Student: The target is an O-methyltransferase domain-containing protein from Triticum.

Target sequence: MLAWSPIAASLWRPSSGITATSLRAWTSLVDTGGAHGATAEAIAKALPHINCTVLDLPHAIAGAPAISNVQFVAGDLFEYVPPADVVLLKWVLCLWQDEDAVKVLRRCKEAIISRGAKGKVIIVEVVIDSSMSRDGVLLRETQVLFDVQMMHVDGGERDEKQWREIFLEAGFSDYKITPMLGFRSIIEVYP

Starting minibinder: MEEFTIEQFKEMLEELEEAAAEGMSREDRIDQAIILIIAFYLSNDDPDEHEEAYEAAEEFLRRNQ

Backbone model:
Amino acid sequence: MLAWSPIAASLWRPSSGITATSLRAWTSLVDTGGAHGATAEAIAKALPHINCTVLDLPHAIAGAPAISNVQFVAGDLFEYVPPADVVLLKWVLCLWQDEDAVKVLRRCKEAIISRGAKGKVIIVEVVIDSSMSRDGVLLRETQVLFDVQMMHVDGGERDEKQWREIFLEAGFSDYKITPMLGFRSIIEVYP
Amino acid sequence: MEEFTIEQFKEMLEELEEAAAEGMSREDRIDQAIILIIAFYLSNDDPDEHEEAYEAAEEFLRRNQ
Repeated sequence: MLAWSPIAASLWRPSSGITATSLRAWTSLVDTGGAHGATAEAIAKALPHINCTVLDLPHAIAGAPAISNVQFVAGDLFEYVPPADVVLLKWVLCLWQDEDAVKVLRRCKEAIISRGAKGKVIIVEVVIDSSMSRDGVLLRETQVLFDVQMMHVDGGERDEKQWREIFLEAGFSDYKITPMLGFRSIIEVYP
Repeated sequence: MEEFTIEQFKEMLEELEEAAAEGMSREDRIDQAIILIIAFYLSNDDPDEHEEAYEAAEEFLRRNQ
């Protein structure tokens, strides 16, 4: 636990109930489609000053465990996303055609704007490009596994142009794509 | 409270890599790395340190293929 000893200990010490003032103003995160809360639990443990909410359909959160600093809210992300500084869409938008992805992102924008101007959406997805053959062995193996899962949904993989069009149509002003961990990308989208 | 530094982020990735010896699967280690990157980006807005985090994550993936 050496990486966590000075700062991680302050970030990972929720038992006292009192944390030092964060240098960041962000205090709330919504994990959309977070099911039983594994991602939200990890974020809440890493950043104990952030209140995490899992938003998912009632049947998806049924039987979810009690998790410290994580609350579960039944809802439909196409209709409403609770106000939050950060909205996380991890492996959500790949399930939906562009038209529906735009609807989801509009709800996310509304949630962020209702908290003020400094929030963002964080998306974890594949961003394909024509040069994927440069690292072909890893990308092909991972791509085949991902393609089998996507055969059962309406969505698919998107390149940056498709992502950009979706963000613009949903009314976002800017985005930043950070490719990492092979075929995966973290996409920050700004209202 | 001190910021979540790039040095601490890199130490956490090393700890996660060492978890393989304790039986943590490759898929679970990669998923935790994604969450760690998200937590770093939420708590640190230095663009130079974001670039370093990117390079560290790429090296982590290469070591854990």

Tutor: All structures and binding effects here are computed predictions, not measurements.

Student: Does D31N/I35S weaken or strengthen the binder's grip?

Tutor: It weakens the predicted grip, so the starting design remains the current lead. On binder helix 2, Asp31 forms a salt bridge with target Lys90, and Ile35 rests against target Thr39, Ala42 and Ile43. With charge and hydrophobic bulk removed together, the binder cannot be placed reliably.

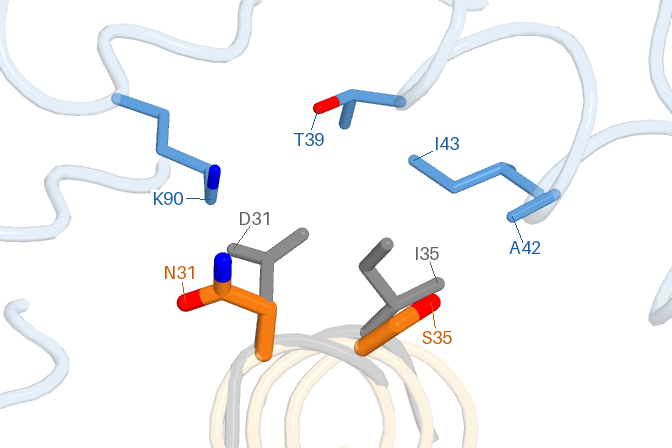
D31N/I35S overlaid on the earlier pose near target Thr39, Ile43 and Lys90, with old side chains gray, new ones orange and target residues blue. Only one of the repeated predictions is pictured each time, with dashes for its possible hydrogen bonds; the text counts only contacts that most of the models share.

Student: Which way does E58N move binding?

Tutor: Upward in the prediction, making this the current lead. Glu58, on binder helix 3, only grazes the target's Met180–Gly182 loop. The pose shifts, and Asn58 hydrogen-bonds to target Leu181's backbone, which a short, neutral amide probably suits better.

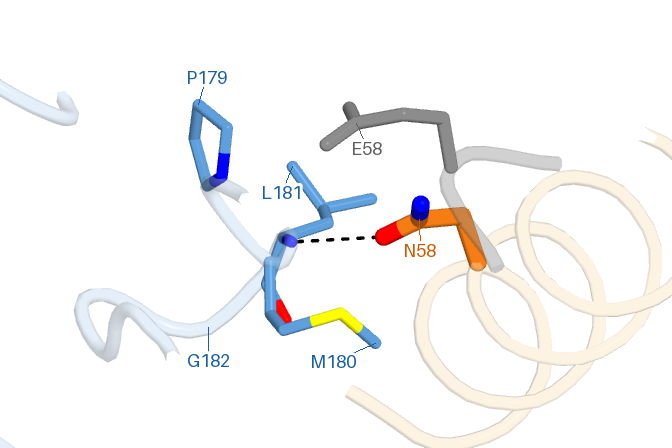
E58N beside target Met180, Leu181 and Gly182.

Student: Does I34Q compromise binding?

Tutor: Yes, predicted binding suffers. Binder Ile34 lies against target Val124, Arg184 and Ile186. Glutamine trades those contacts for a hydrogen bond to Arg184's backbone, apparently poor compensation for the lost hydrophobic cover.

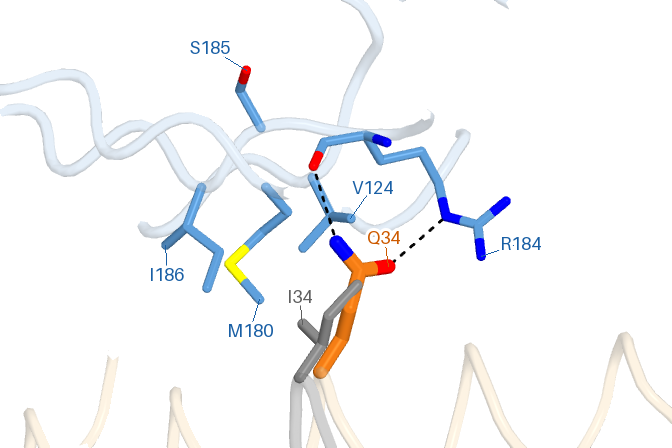
I34Q near target Val124, Arg184 and Ile186.

Student: Is E3L/D31I at least as good as the current lead?

Tutor: No, it is predicted to fall far short, with no dependable placement. Binder Glu3, in a loop, only skims target Leu23, so losing Asp31's bridge to target Lys90 is the likelier cause.

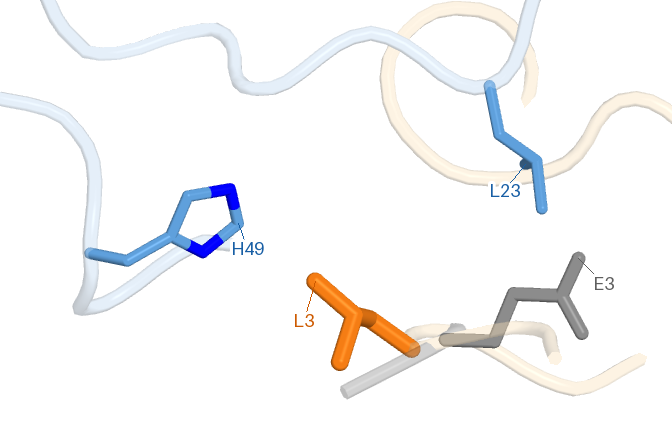
E3L overlaid on the earlier pose near target Leu23 and His49.

Student: What does M1P/I37F do to binding?

Tutor: It strengthens modelled binding and becomes the current lead. Neither binder Met1 nor Pro1 makes lasting contact here. On helix 2, Ile37 touches target Ile186, while the larger Phe37 also reaches Met180. The pose shifts, and binder Tyr41 gains a hydrogen bond to target Lys176. The ring plausibly helps, though the swaps come together.

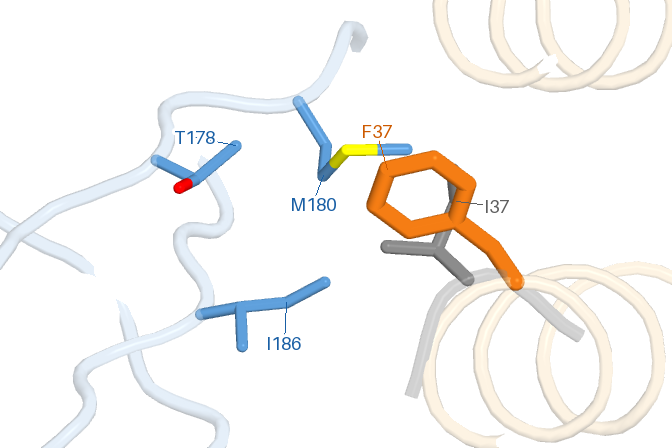
I37F beside target Met180 and Ile186.

Student: Does I38L/L42F tighten or loosen the grip?

Tutor: The predicted grip loosens greatly. Binder Leu38 keeps Ile38's contacts with target Ile122 and Ile186. Binder Leu42 meets target Trp26, Lys120 and Ile122; Phe42 keeps only Ile122, adding Glu188 and Leu23, the latter with a backbone hydrogen bond. The ring may fit poorly, but either swap could be responsible.

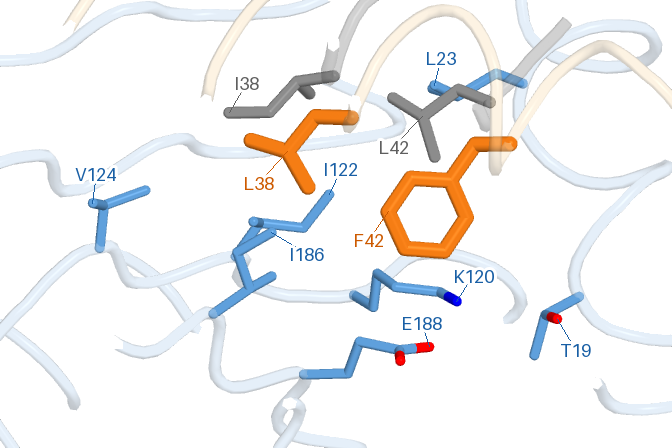
I38L/L42F among target Leu23, Ile122, Ile186 and Glu188.

Student: In which direction does M12V/D45Q take binding?

Tutor: Sharply downward, as computed. The pose shifts, and binder residue 12, on helix 1, exchanges target Ala46 for Pro14. The binder's loop residue Asp45 forms a salt bridge with target Arg24, whereas neutral Gln45 merely brushes Ser22 and Leu23. Both losses may contribute.

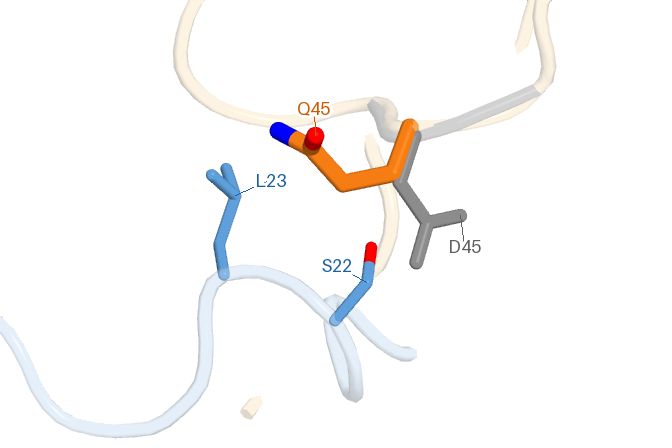
D45Q near target Ser22 and Leu23, with the old binder overlaid on the new pose.

Student: Tell me if I34F/Y41I harms binding.

Tutor: It does, in the prediction. Binder Phe34 adds target Val124 and Met180 to Ile34's contacts, but Ile41 lacks the hydroxyl for Tyr41's hydrogen bond to target Lys176. The pose shifts, and binder Phe4 and Met12 leave target Ala46. Extra contact at one spot may cost fit elsewhere.

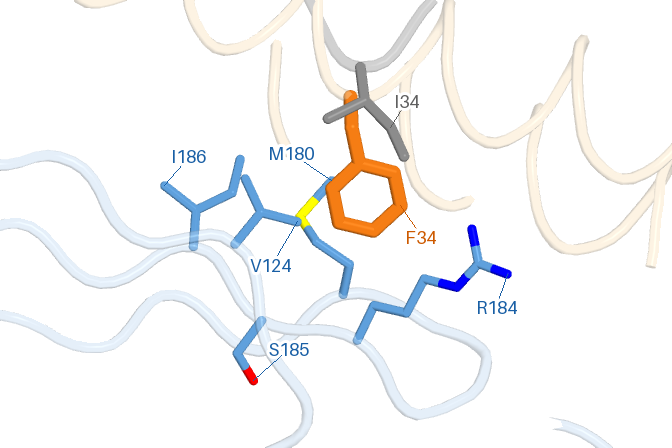
I34F among target Val124, Met180, Arg184 and Ile186.

Student: Does I35L/Y54M match or beat the current lead?

Tutor: No, it is predicted to be far worse, and its position is uncertain. Binder Ile35 contacts target Thr39, Ile43 and Lys90, and leucine branches differently. Tyr54, on binder helix 3, covers target Thr178, Pro179 and Met180 and hydrogen-bonds to Pro179's backbone. Methionine offers neither ring nor hydroxyl.

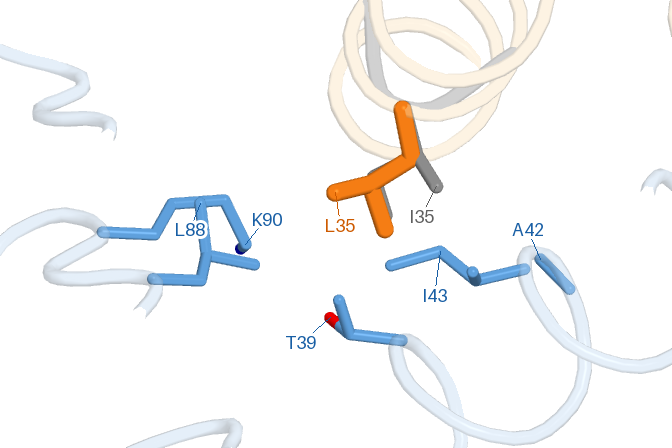
I35L overlaid on the earlier pose near target Thr39, Ile43 and Lys90.

Student: What is the effect of D31Q/Q65Y?

Tutor: Much weaker predicted binding, again without a trustworthy pose. The binder's terminal Gln65 hardly reaches target Leu181, while neutral Gln31 cannot replace Asp31's salt bridge with target Lys90. All three candidates lacking Asp31 lose their placement, suggesting the charge matters, although each carries another swap.

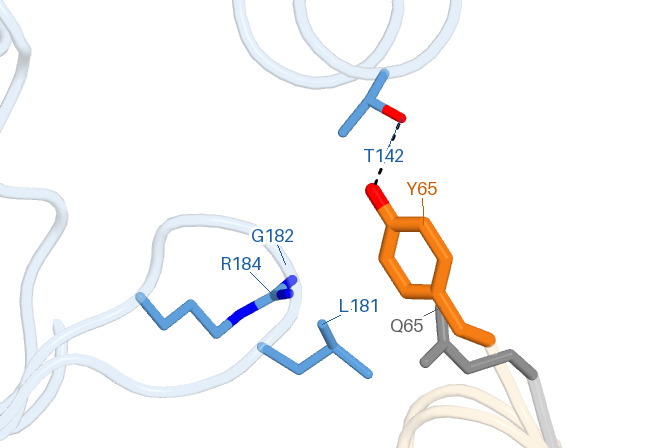
Q65Y near target Leu181, Gly182 and Arg184.

Student: Does F37A strengthen or weaken the hold?

Tutor: It greatly weakens the modelled hold. Binder Phe37 spans target Met180 and Ile186; alanine reaches only Met180. The pose shifts, and binder Ile34 loses target Ile186 too. This lone swap supports the value of hydrophobic bulk at 37.

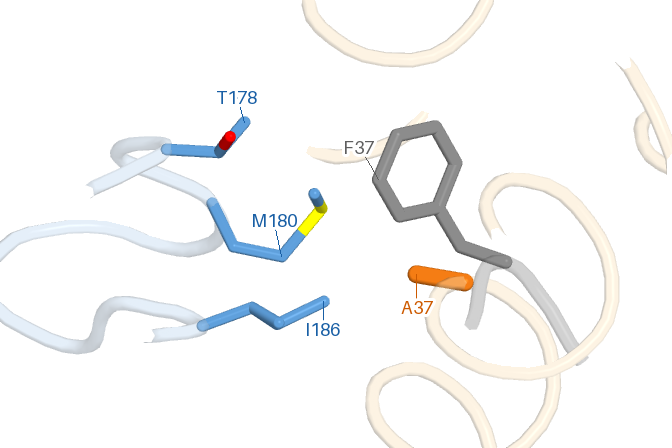
F37A beside target Met180 and Ile186.

Student: Does binding go up or down with N58F/R62I?

Tutor: Far down, in the prediction. Both helix 3 positions still touch target Leu181, and binder Phe58 adds target Ala8, but its ring cannot make Asn58's hydrogen bond to Leu181's backbone. That loss may explain the shifted pose, though R62I could contribute.

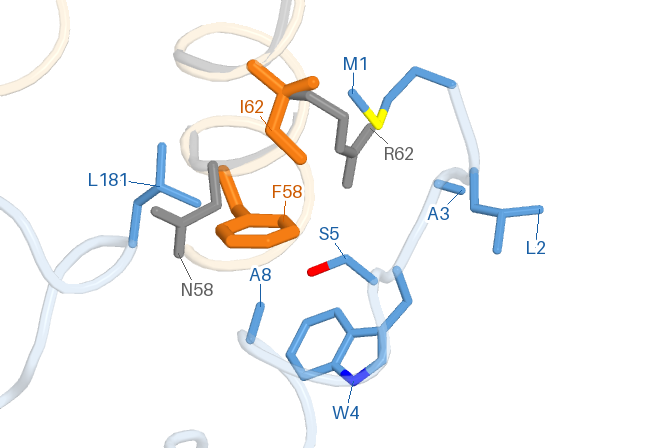
N58F/R62I near target Ala8 and Leu181, with the old binder overlaid on the new pose.

Student: Is binding compromised by F4L/L42M?

Tutor: No, predicted binding is about the same, and the current lead stays. Binder Leu4 keeps Phe4's contact with target Leu47 but loses Ala46. Binder Met42 retains target Trp26 and Ile122, exchanging Lys120 for Leu29. Flexible, hydrophobic methionine seems a fair substitute for leucine.

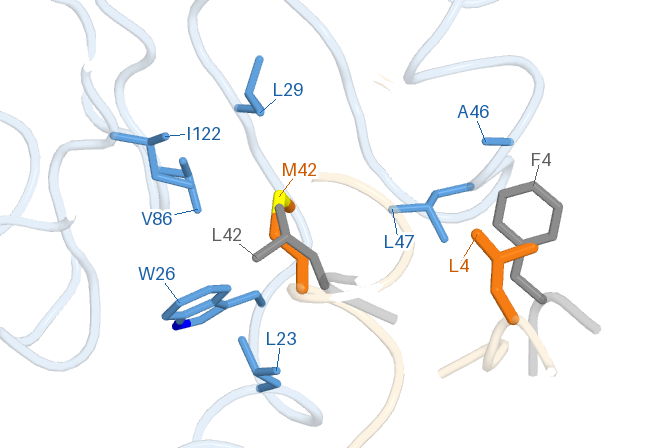
F4L/L42M near target Trp26, Leu29, Leu47 and Ile122.

Student: Does Y41L/L61I reach the current lead's standard?

Tutor: It is predicted to surpass it, and takes its place. Binder Leu41 gives up Tyr41's hydrogen bond to target Lys176 and only grazes Lys120 and Glu188, so that bond appears dispensable. Binder Ile61, like Leu61, touches target Met180 and Leu181. Binder Leu42 gains target Leu47, but the contacts leave the improvement largely unexplained.

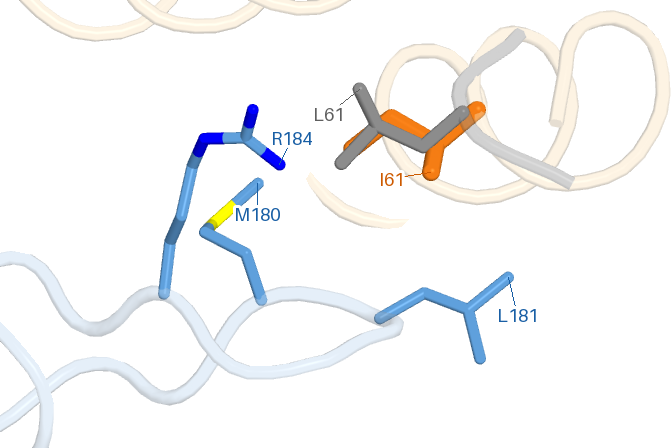
L61I beside target Met180 and Leu181.

Student: How does P1K/L42N affect binding?

Tutor: It weakens computed binding. In the current lead, binder Pro1 touches target His49, which Lys1 does not hold. Binder Leu42 nestles among target Trp26, Leu47, Val86 and Ile122. Asn42 keeps only Trp26 and hydrogen-bonds to target Lys120, probably a poor trade in such hydrophobic surroundings.

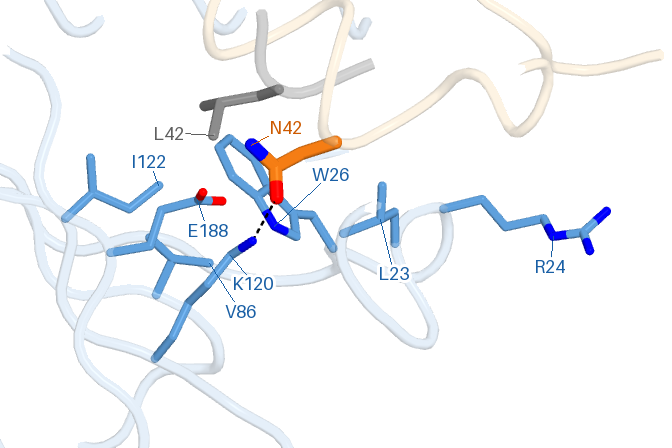
L42N among target Trp26, Val86, Lys120 and Ile122.

Student: Is the grip firmer or looser with I35V/A39E?

Tutor: Much looser, as predicted, with no reliable placement. Valine shortens the binder side chain facing target Thr39, Ile43 and Lys90, while glutamate puts bulk and charge where binder Ala39 meets target Leu47. Either could disrupt helix 2's seating.

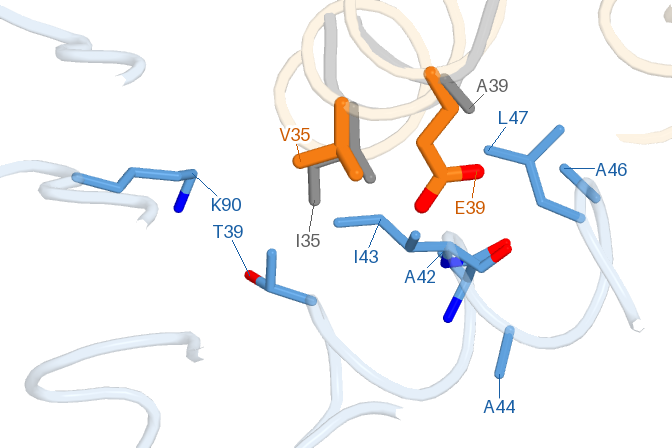
I35V/A39E overlaid on the earlier pose near target Thr39, Ile43, Leu47 and Lys90.

Student: Which way does binding go with L42W?

Tutor: Downward, in the prediction. Binder Trp42 keeps all of Leu42's partners and adds target Leu29. However, binder Phe4, Ile38 and Tyr54 lose target Leu47, Ile122 and Pro179, respectively, suggesting that the large ring unsettles other parts of the interface.

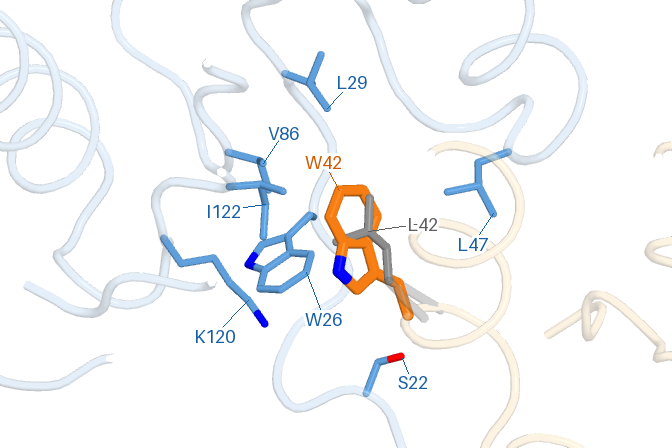
L42W among target Trp26, Leu29, Leu47, Val86 and Ile122.

Student: Which design is best overall?

Tutor: The one carrying M1P/I37F/Y41L/E58N/L61I, predicted to bind far better than the start, with a confidently modelled interface.

Final sequence: PEEFTIEQFKEMLEELEEAAAEGMSREDRIDQAIILFIAFLLSNDDPDEHEEAYEAANEFIRRNQ

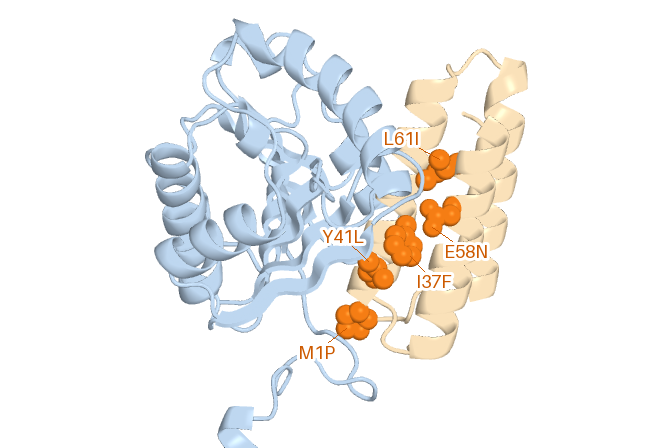
The final complex, with the target pale blue, the binder pale orange and changed side chains as orange spheres.

Student: What does this target want from a binder?

Tutor: The predictions favor a hydrophobic face on binder helix 2: Ile34, Phe37 and Ile38 over target Ile186, Ile35 against target Thr39 and Ile43, small Ala39 by target Leu47, and leucine or perhaps methionine at 42 by target Trp26 and Ile122. Alongside, binder Glu27 and Asp31 pair with target Arg184 and Lys90. On helix 3, binder Tyr54 and Asn58 hydrogen-bond to the backbone of target Pro179 and Leu181, with hydrophobic Ile61 nearby.

Single swaps argue against shrinking binder position 37, making 34 polar or putting tryptophan at 42. Paired swaps argue, less cleanly, against neutralizing Asp31 or Asp45, or replacing Ile35, Tyr54 or Asn58. Added contacts seem worthwhile only when the rest of the binder stays well seated.